Biochemist: The target is a ubiquitin-like domain-containing protein from Solanoideae. Its site mixes strand backbone and greasy side chains with charges of both signs. How does a nanobody satisfy all of these at once?

The target sequence is: MEGNKRNKRPFEEPSDKNHINLKIKSQDGTFMYYKVKPTSIMKRIFMSYSERKQILNYKTVRFLYNGNRVSSRSTVNQLGLEDGDEIDAMLDQEGGGFAN

The starting nanobody is: EVQLVESGGGLVQAGGSLRLFCAASGFTFSDRDFAWLRQAPGKRREWVAYINTRDSTDYADSVRDRFTISRDNAKNTVSLQMNSLKPEDTAIYFCAAFYSIPVSGDIYFLPNIHWGQGTQVTVSS

Modelled complex:
Amino acid sequence: MEGNKRNKRPFEEPSDKNHINLKIKSQDGTFMYYKVKPTSIMKRIFMSYSERKQILNYKTVRFLYNGNRVSSRSTVNQLGLEDGDEIDAMLDQEGGGFAN
Amino acid sequence: EVQLVESGGGLVQAGGSLRLFCAASGFTFSDRDFAWLRQAPGKRREWVAYINTRDSTDYADSVRDRFTISRDNAKNTVSLQMNSLKPEDTAIYFCAAFYSIPVSGDIYFLPNIHWGQGTQVTVSS
């Protein structure tokens, strides 16, 4: 290796290096935490949340970031989500909800 | 009762060293991944160092080669050796304990994260 050159080939990072932490807040005040990449698709996160909350269809849950509905088709990066950001999950009330 | 208690923070000159400790109780220590995170004034809490149940480790780029995370399953402690400290390392440092459950190849669910209260590290120039 000569002169002012430096090795430019990046070492491939382990899977955790490009992750950020997100949390989903339920209406009952509990949190579910996720490690995700900027390229992660929100649909998979929402499906996981719904499965673990025993909700059959994740589409019946309204997911909000800063009060705005989050598209399940968006990536983490497209939404501008940063490490530590919180998403609110709003469930329909029993017997009083709209079809969602 | 689940507890994580951080210690070892303080004031140190730039170029100095500190060692942080996290004492864990109330759960099976060897089953958990651990991390150190930090939060500087006006900034978001960021990941600093990670260690899994098999002692595989990873670090944020800003601390790589200066910080070393380790765990002692016999003493139920996690530590962070911090060398060559810079003013930019000034923050509250938190210990976290969790499982990492894969959802997909790029998404992990972290059930039951437990957090410590944090310990202040201040690096003067």

Structural biologist: In the starting model, its CDR3 loop hydrogen-bonds to the backbone of target Y33 and K35 and rests against the neighbouring helix, while its framework R44 forms salt bridges with target E82 and D85. Numbering runs sequentially along each chain, with no antibody scheme. All structures here are computed, and every effect on binding is judged from a prediction model's rating of the interface, with nothing measured.

Biochemist: The first trial is Y108E, in CDR3. The tyrosine pairs its backbone with that of target K35. Does the side chain matter?

Structural biologist: Y108E is predicted to weaken binding. The model finds no reliable placement for this variant, so I can only infer that the ring helps support the backbone pairing.

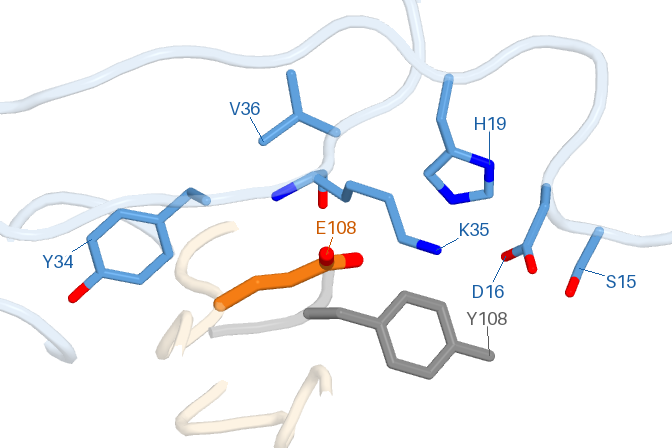
Y108E laid onto the earlier pose, with the old side chain gray, the new one orange, and target residues including H19 and K35 blue. The close-ups each come from a single predicted structure, whose polar contacts are dashed; the text counts only contacts that most of the models share.

Biochemist: What about Y108A, which puts a small, neutral residue at that pairing?

Structural biologist: The predicted effect is strongly negative, and the docking is again uncertain. Since alanine also suffers, losing tyrosine seems a better explanation than glutamate's charge alone.

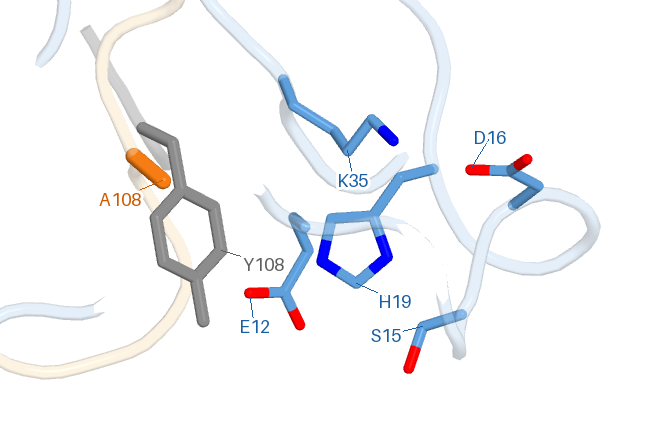
Y108A with target D16, H19 and K35.

Biochemist: In CDR3, D106 lies against target K37 and has a backbone hydrogen bond to target H19. What does D106E do?

Structural biologist: Predicted binding is essentially unchanged, so aspartate stays. Glutamate keeps both contacts and leans on H19, but the pose shifts and binder L110 loses touch with target Y34. Those changes may cancel.

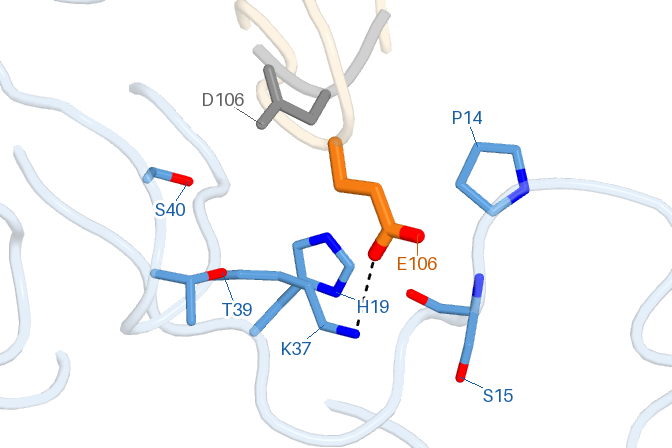
D106E near target H19, K37 and S40.

Biochemist: L110, also in CDR3, pairs with the backbone of target Y33 and nestles against Y33, Y34 and K35. How does L110T fare?

Structural biologist: It is expected to be a much weaker binder. No dependable pose emerges; perhaps the short, polar threonine cannot cover the strand as leucine does.

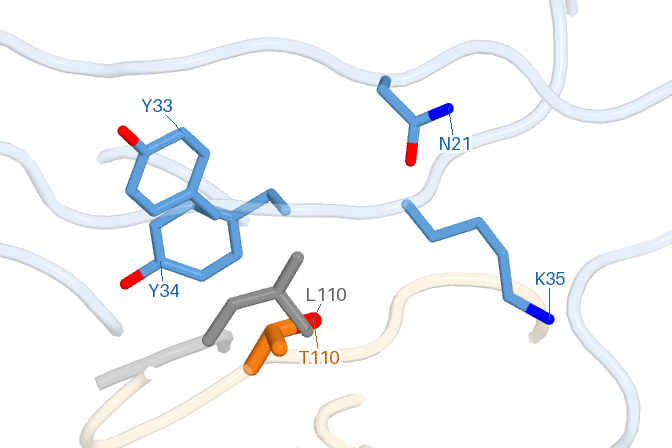
L110T beside target Y33, Y34 and K35.

Biochemist: And D106T, which replaces the acid beside target H19 and K37?

Structural biologist: That is predicted to strengthen binding, and it becomes the best design so far. Threonine pairs backbone to backbone with K37 and hydrogen-bonds to target S40, while the H19 bond and binder L110's contact with target Y34 disappear. The new bonds may help in this setting.

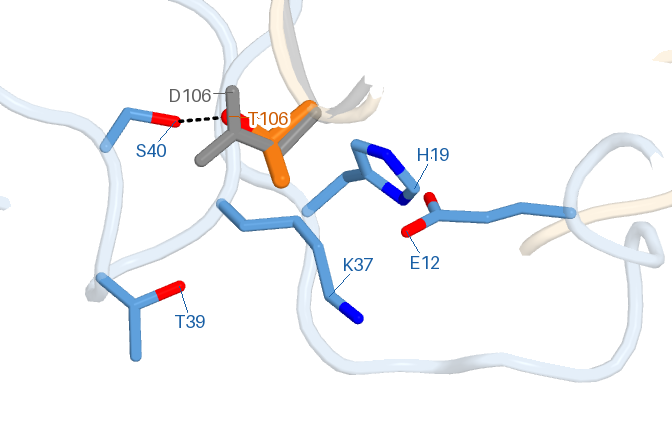
D106T with target H19, K37 and S40.

Biochemist: With T106 in place, binder L110 still pairs with and touches target Y33. What happens with L110W?

Structural biologist: It is predicted to impair binding severely. The complex cannot be modelled with confidence, possibly because the indole is too bulky to let the backbones meet.

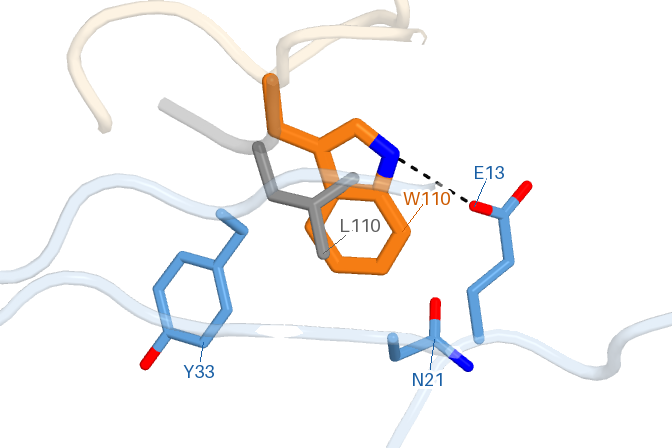
L110W with target E13, N21 and Y33.

Biochemist: In CDR2, Y50 rests against target K35. What of Y50W?

Structural biologist: The predicted effect is neutral, so tyrosine remains. Tryptophan also rests on K35, and binder L110 regains target Y34. Either ring seems able to cover the lysine's hydrocarbon stem.

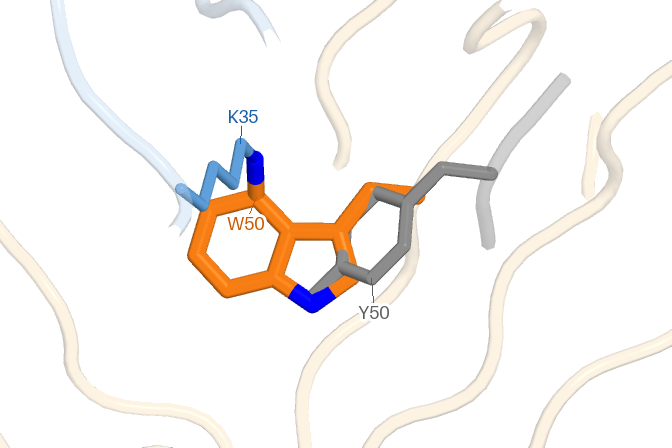
Y50W beside target K35.

Biochemist: T57, another CDR2 residue, only grazes target S15. How does T57W compare?

Structural biologist: It is level by the score and is not kept. Tryptophan reaches target P10, but that contact, outside the main site, apparently adds little.

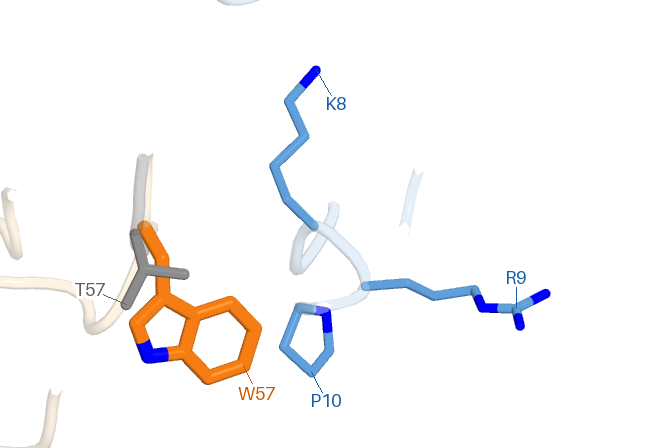
T57W with target K8, R9 and P10, the old binder laid onto the new pose.

Biochemist: And T57E, putting a charge at that glancing contact with target S15?

Structural biologist: Predicted binding hardly moves, and threonine stays. Glutamate finds no lasting partner, although binder L110 again touches target Y34. Position 57 looks peripheral.

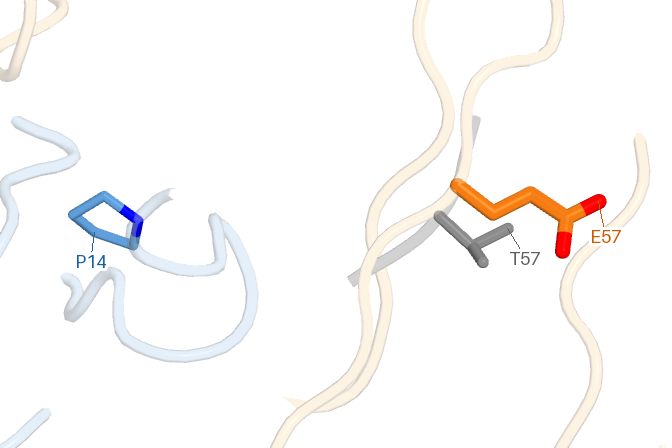
T57E with target P14.

Biochemist: Binder T106 hydrogen-bonds to target K37 and S40. What if T106S removes its methyl group?

Structural biologist: The variant is expected to bind about as well, so threonine is retained. Serine still touches K37 but trades those bonds for a backbone bond to target H19, while binder S104 meets target R44. The loop seems to have two comparable arrangements.

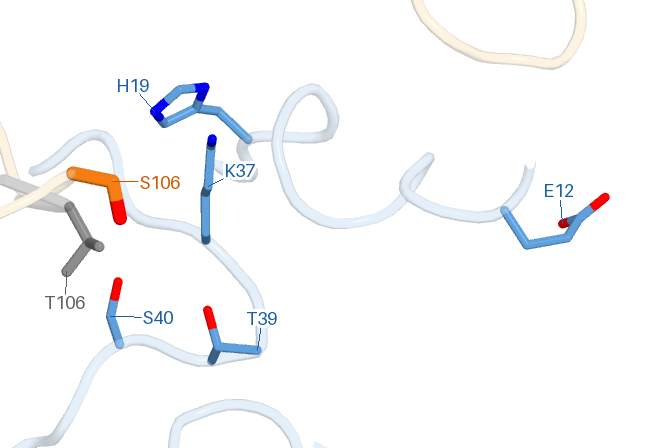
T106S near target H19, K37 and S40.

Biochemist: I107 in CDR3 sits among target V36, S40, R44 and I45. What does I107L, a swap between isomers, do?

Structural biologist: It is far inferior by the score. The model cannot settle on a pose, which suggests that this niche between strand and helix needs isoleucine's shape as well as its hydrophobicity.

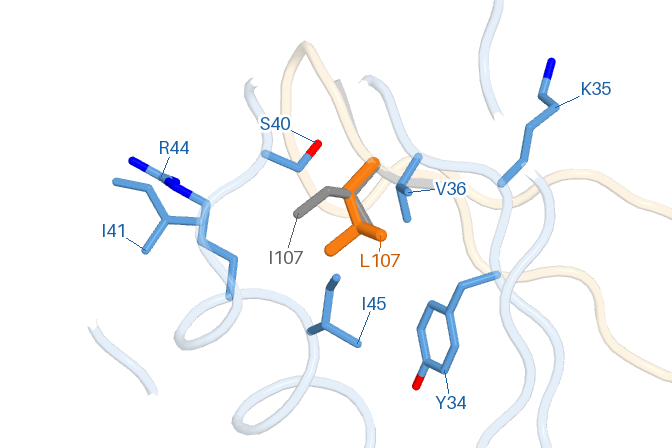
I107L among target V36, S40, R44 and I45.

Biochemist: Back at binder L110, which lies along target Y33, how does L110V do?

Structural biologist: It is predicted to weaken binding. Valine keeps the backbone pairing and touches target Y33 and K35, so the contacts do not explain the loss. Taken with threonine and tryptophan, it suggests a preference for leucine's length and branching.

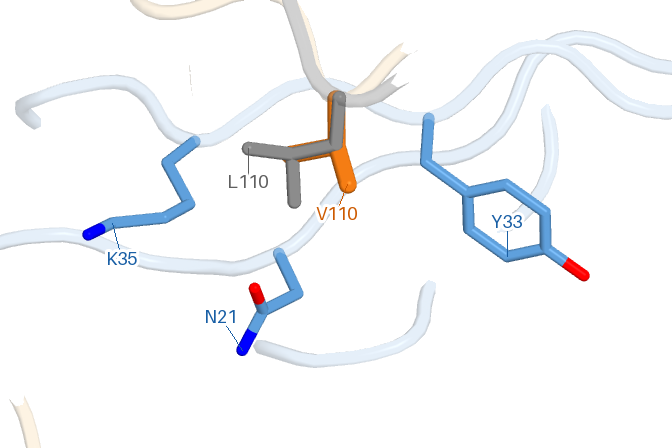
L110V with target N21, Y33 and K35.

Biochemist: Its CDR3 neighbour P111 has no consistent contact with the target. What comes of P111A?

Structural biologist: The predicted effect is positive, and A111 joins T106 in the best design so far. Alanine has no steady partner either, but binder L110 recovers target Y34. Removing proline's backbone constraint may let the loop settle, since recovering that contact was not enough in other trials.

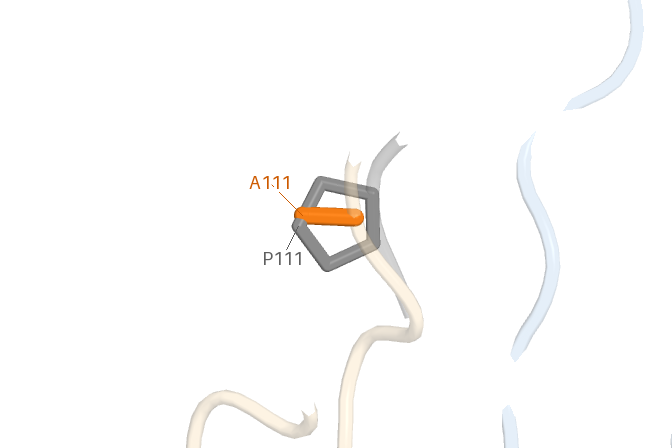
P111A, with no target residue close enough to be drawn.

Biochemist: V103 in CDR3 touches target S48 and has a backbone hydrogen bond to target R44. What about V103W?

Structural biologist: That is expected to be a far weaker binder. Tryptophan bonds to the backbone of target R44 and spreads over R44, M47, S48 and E51, while binder I107 gains target Y34. These added contacts leave the result unexplained, though bulk against the helix might strain the loop.

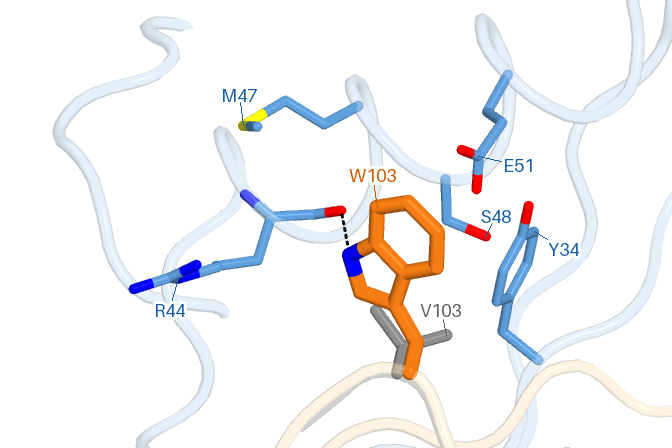
V103W with target R44, M47, S48 and E51.

Biochemist: Now that A111 is present, what happens if T106D restores aspartate in place of the threonine bonded to target K37 and S40?

Structural biologist: No real change in binding is predicted, and T106 stays. Aspartate recovers the backbone bond to target H19 and forms a salt bridge with K37, but sits near the like charge of target D16. Binder S104 also meets target R44. Gains and losses plausibly balance.

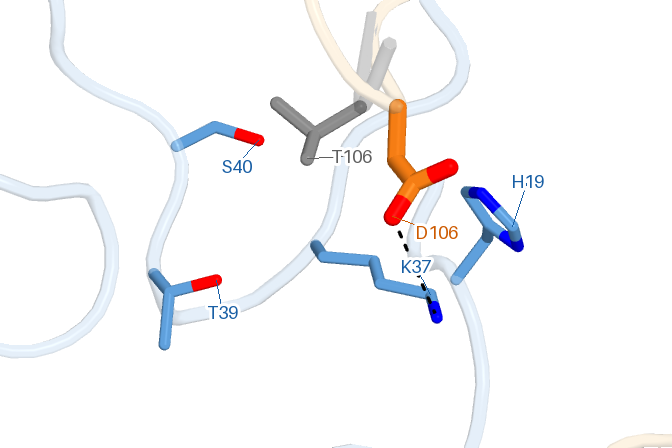
T106D with target H19, K37, T39 and S40.

Biochemist: D58 in CDR2 now only brushes target K17. What does D58E do with one more methylene?

Structural biologist: It is predicted to improve binding, so the best design so far adds E58. Glutamate touches and hydrogen-bonds to target H19 and forms a salt bridge with target K35. The extra reach probably brings the carboxylate to both partners.

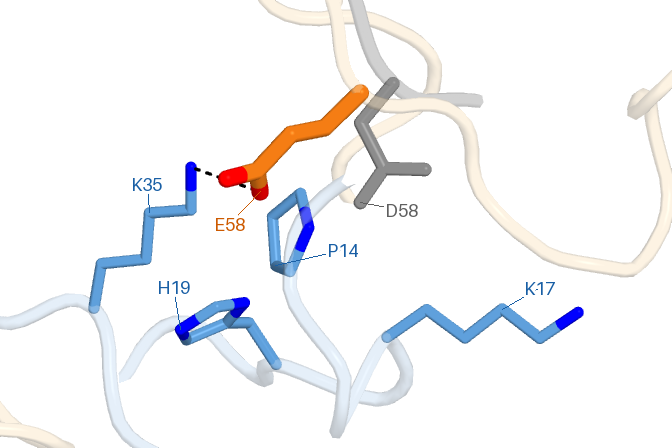
D58E near target K17, H19 and K35.

Biochemist: With E58 included, binder T106 still bonds to target K37 and S40. How does T106D fare here?

Structural biologist: The two are about equal by the score, so threonine carries on. Aspartate touches K37 and makes the backbone bond to target H19, while binder W47 and S104 pick up contacts with target D83 and R44, respectively. Threonine's earlier advantage seems to depend on the surrounding sequence.

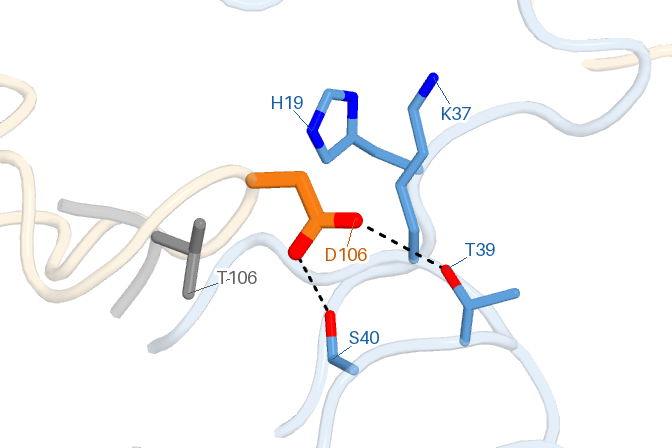
T106D beside target H19, K37 and S40.

Biochemist: Binder E58 engages target H19 and K35. What follows from E58T?

Structural biologist: It is predicted to weaken binding greatly. Threonine merely skims target D16, K17 and H19. In the framework, R44 loses its contact with target G84, and W47 its backbone bond to target D83. The long acid may therefore help seat the framework too.

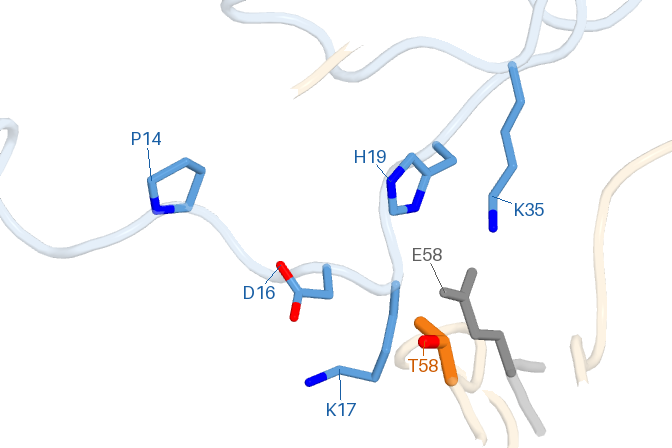
E58T with target D16, K17, H19 and K35.

Biochemist: Which design is best overall?

Structural biologist: The one with the substitutions D58E/D106T/P111A. It is expected to be a much stronger binder than the starting nanobody, and its interface is modelled with confidence.

Its sequence is: EVQLVESGGGLVQAGGSLRLFCAASGFTFSDRDFAWLRQAPGKRREWVAYINTRDSTEYADSVRDRFTISRDNAKNTVSLQMNSLKPEDTAIYFCAAFYSIPVSGTIYFLANIHWGQGTQVTVSS

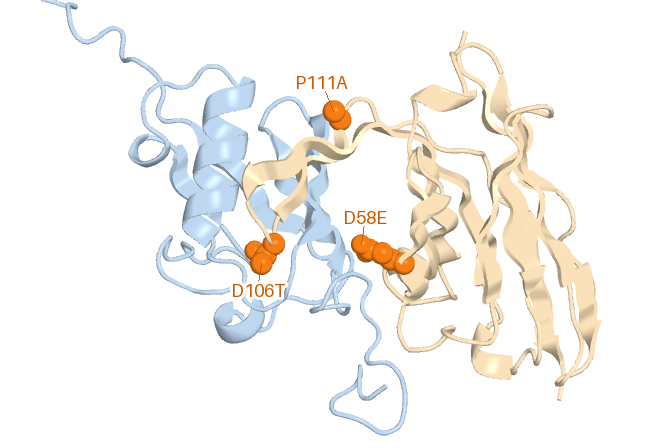
The whole final complex, with the target pale blue, the binder pale orange, and the side chains changed by D58E/D106T/P111A as orange spheres.

Biochemist: So what does this target want from a binder?

Structural biologist: The predictions favor a CDR3 that pairs with the target's backbone at Y33 and K35 and carries closely fitted side chains: tyrosine at 108, leucine at 110, isoleucine at 107 between strand and helix, and a compact valine at 103. They also favor an acid at binder position 58 long enough to reach target H19 and K35, and alanine over proline at 111. Binder F109, I113 and framework R44, W47 and W115 add contacts, though no substitution tests them.

Binder position 106 accepts several polar or acidic residues, 50 takes either aromatic ring tried, and 57 seems indifferent. The changes to avoid, by these predictions, are added bulk at 103 or 110, loss of the ring at 108, a short side chain at 58, and even modest reshaping at 107 or 110.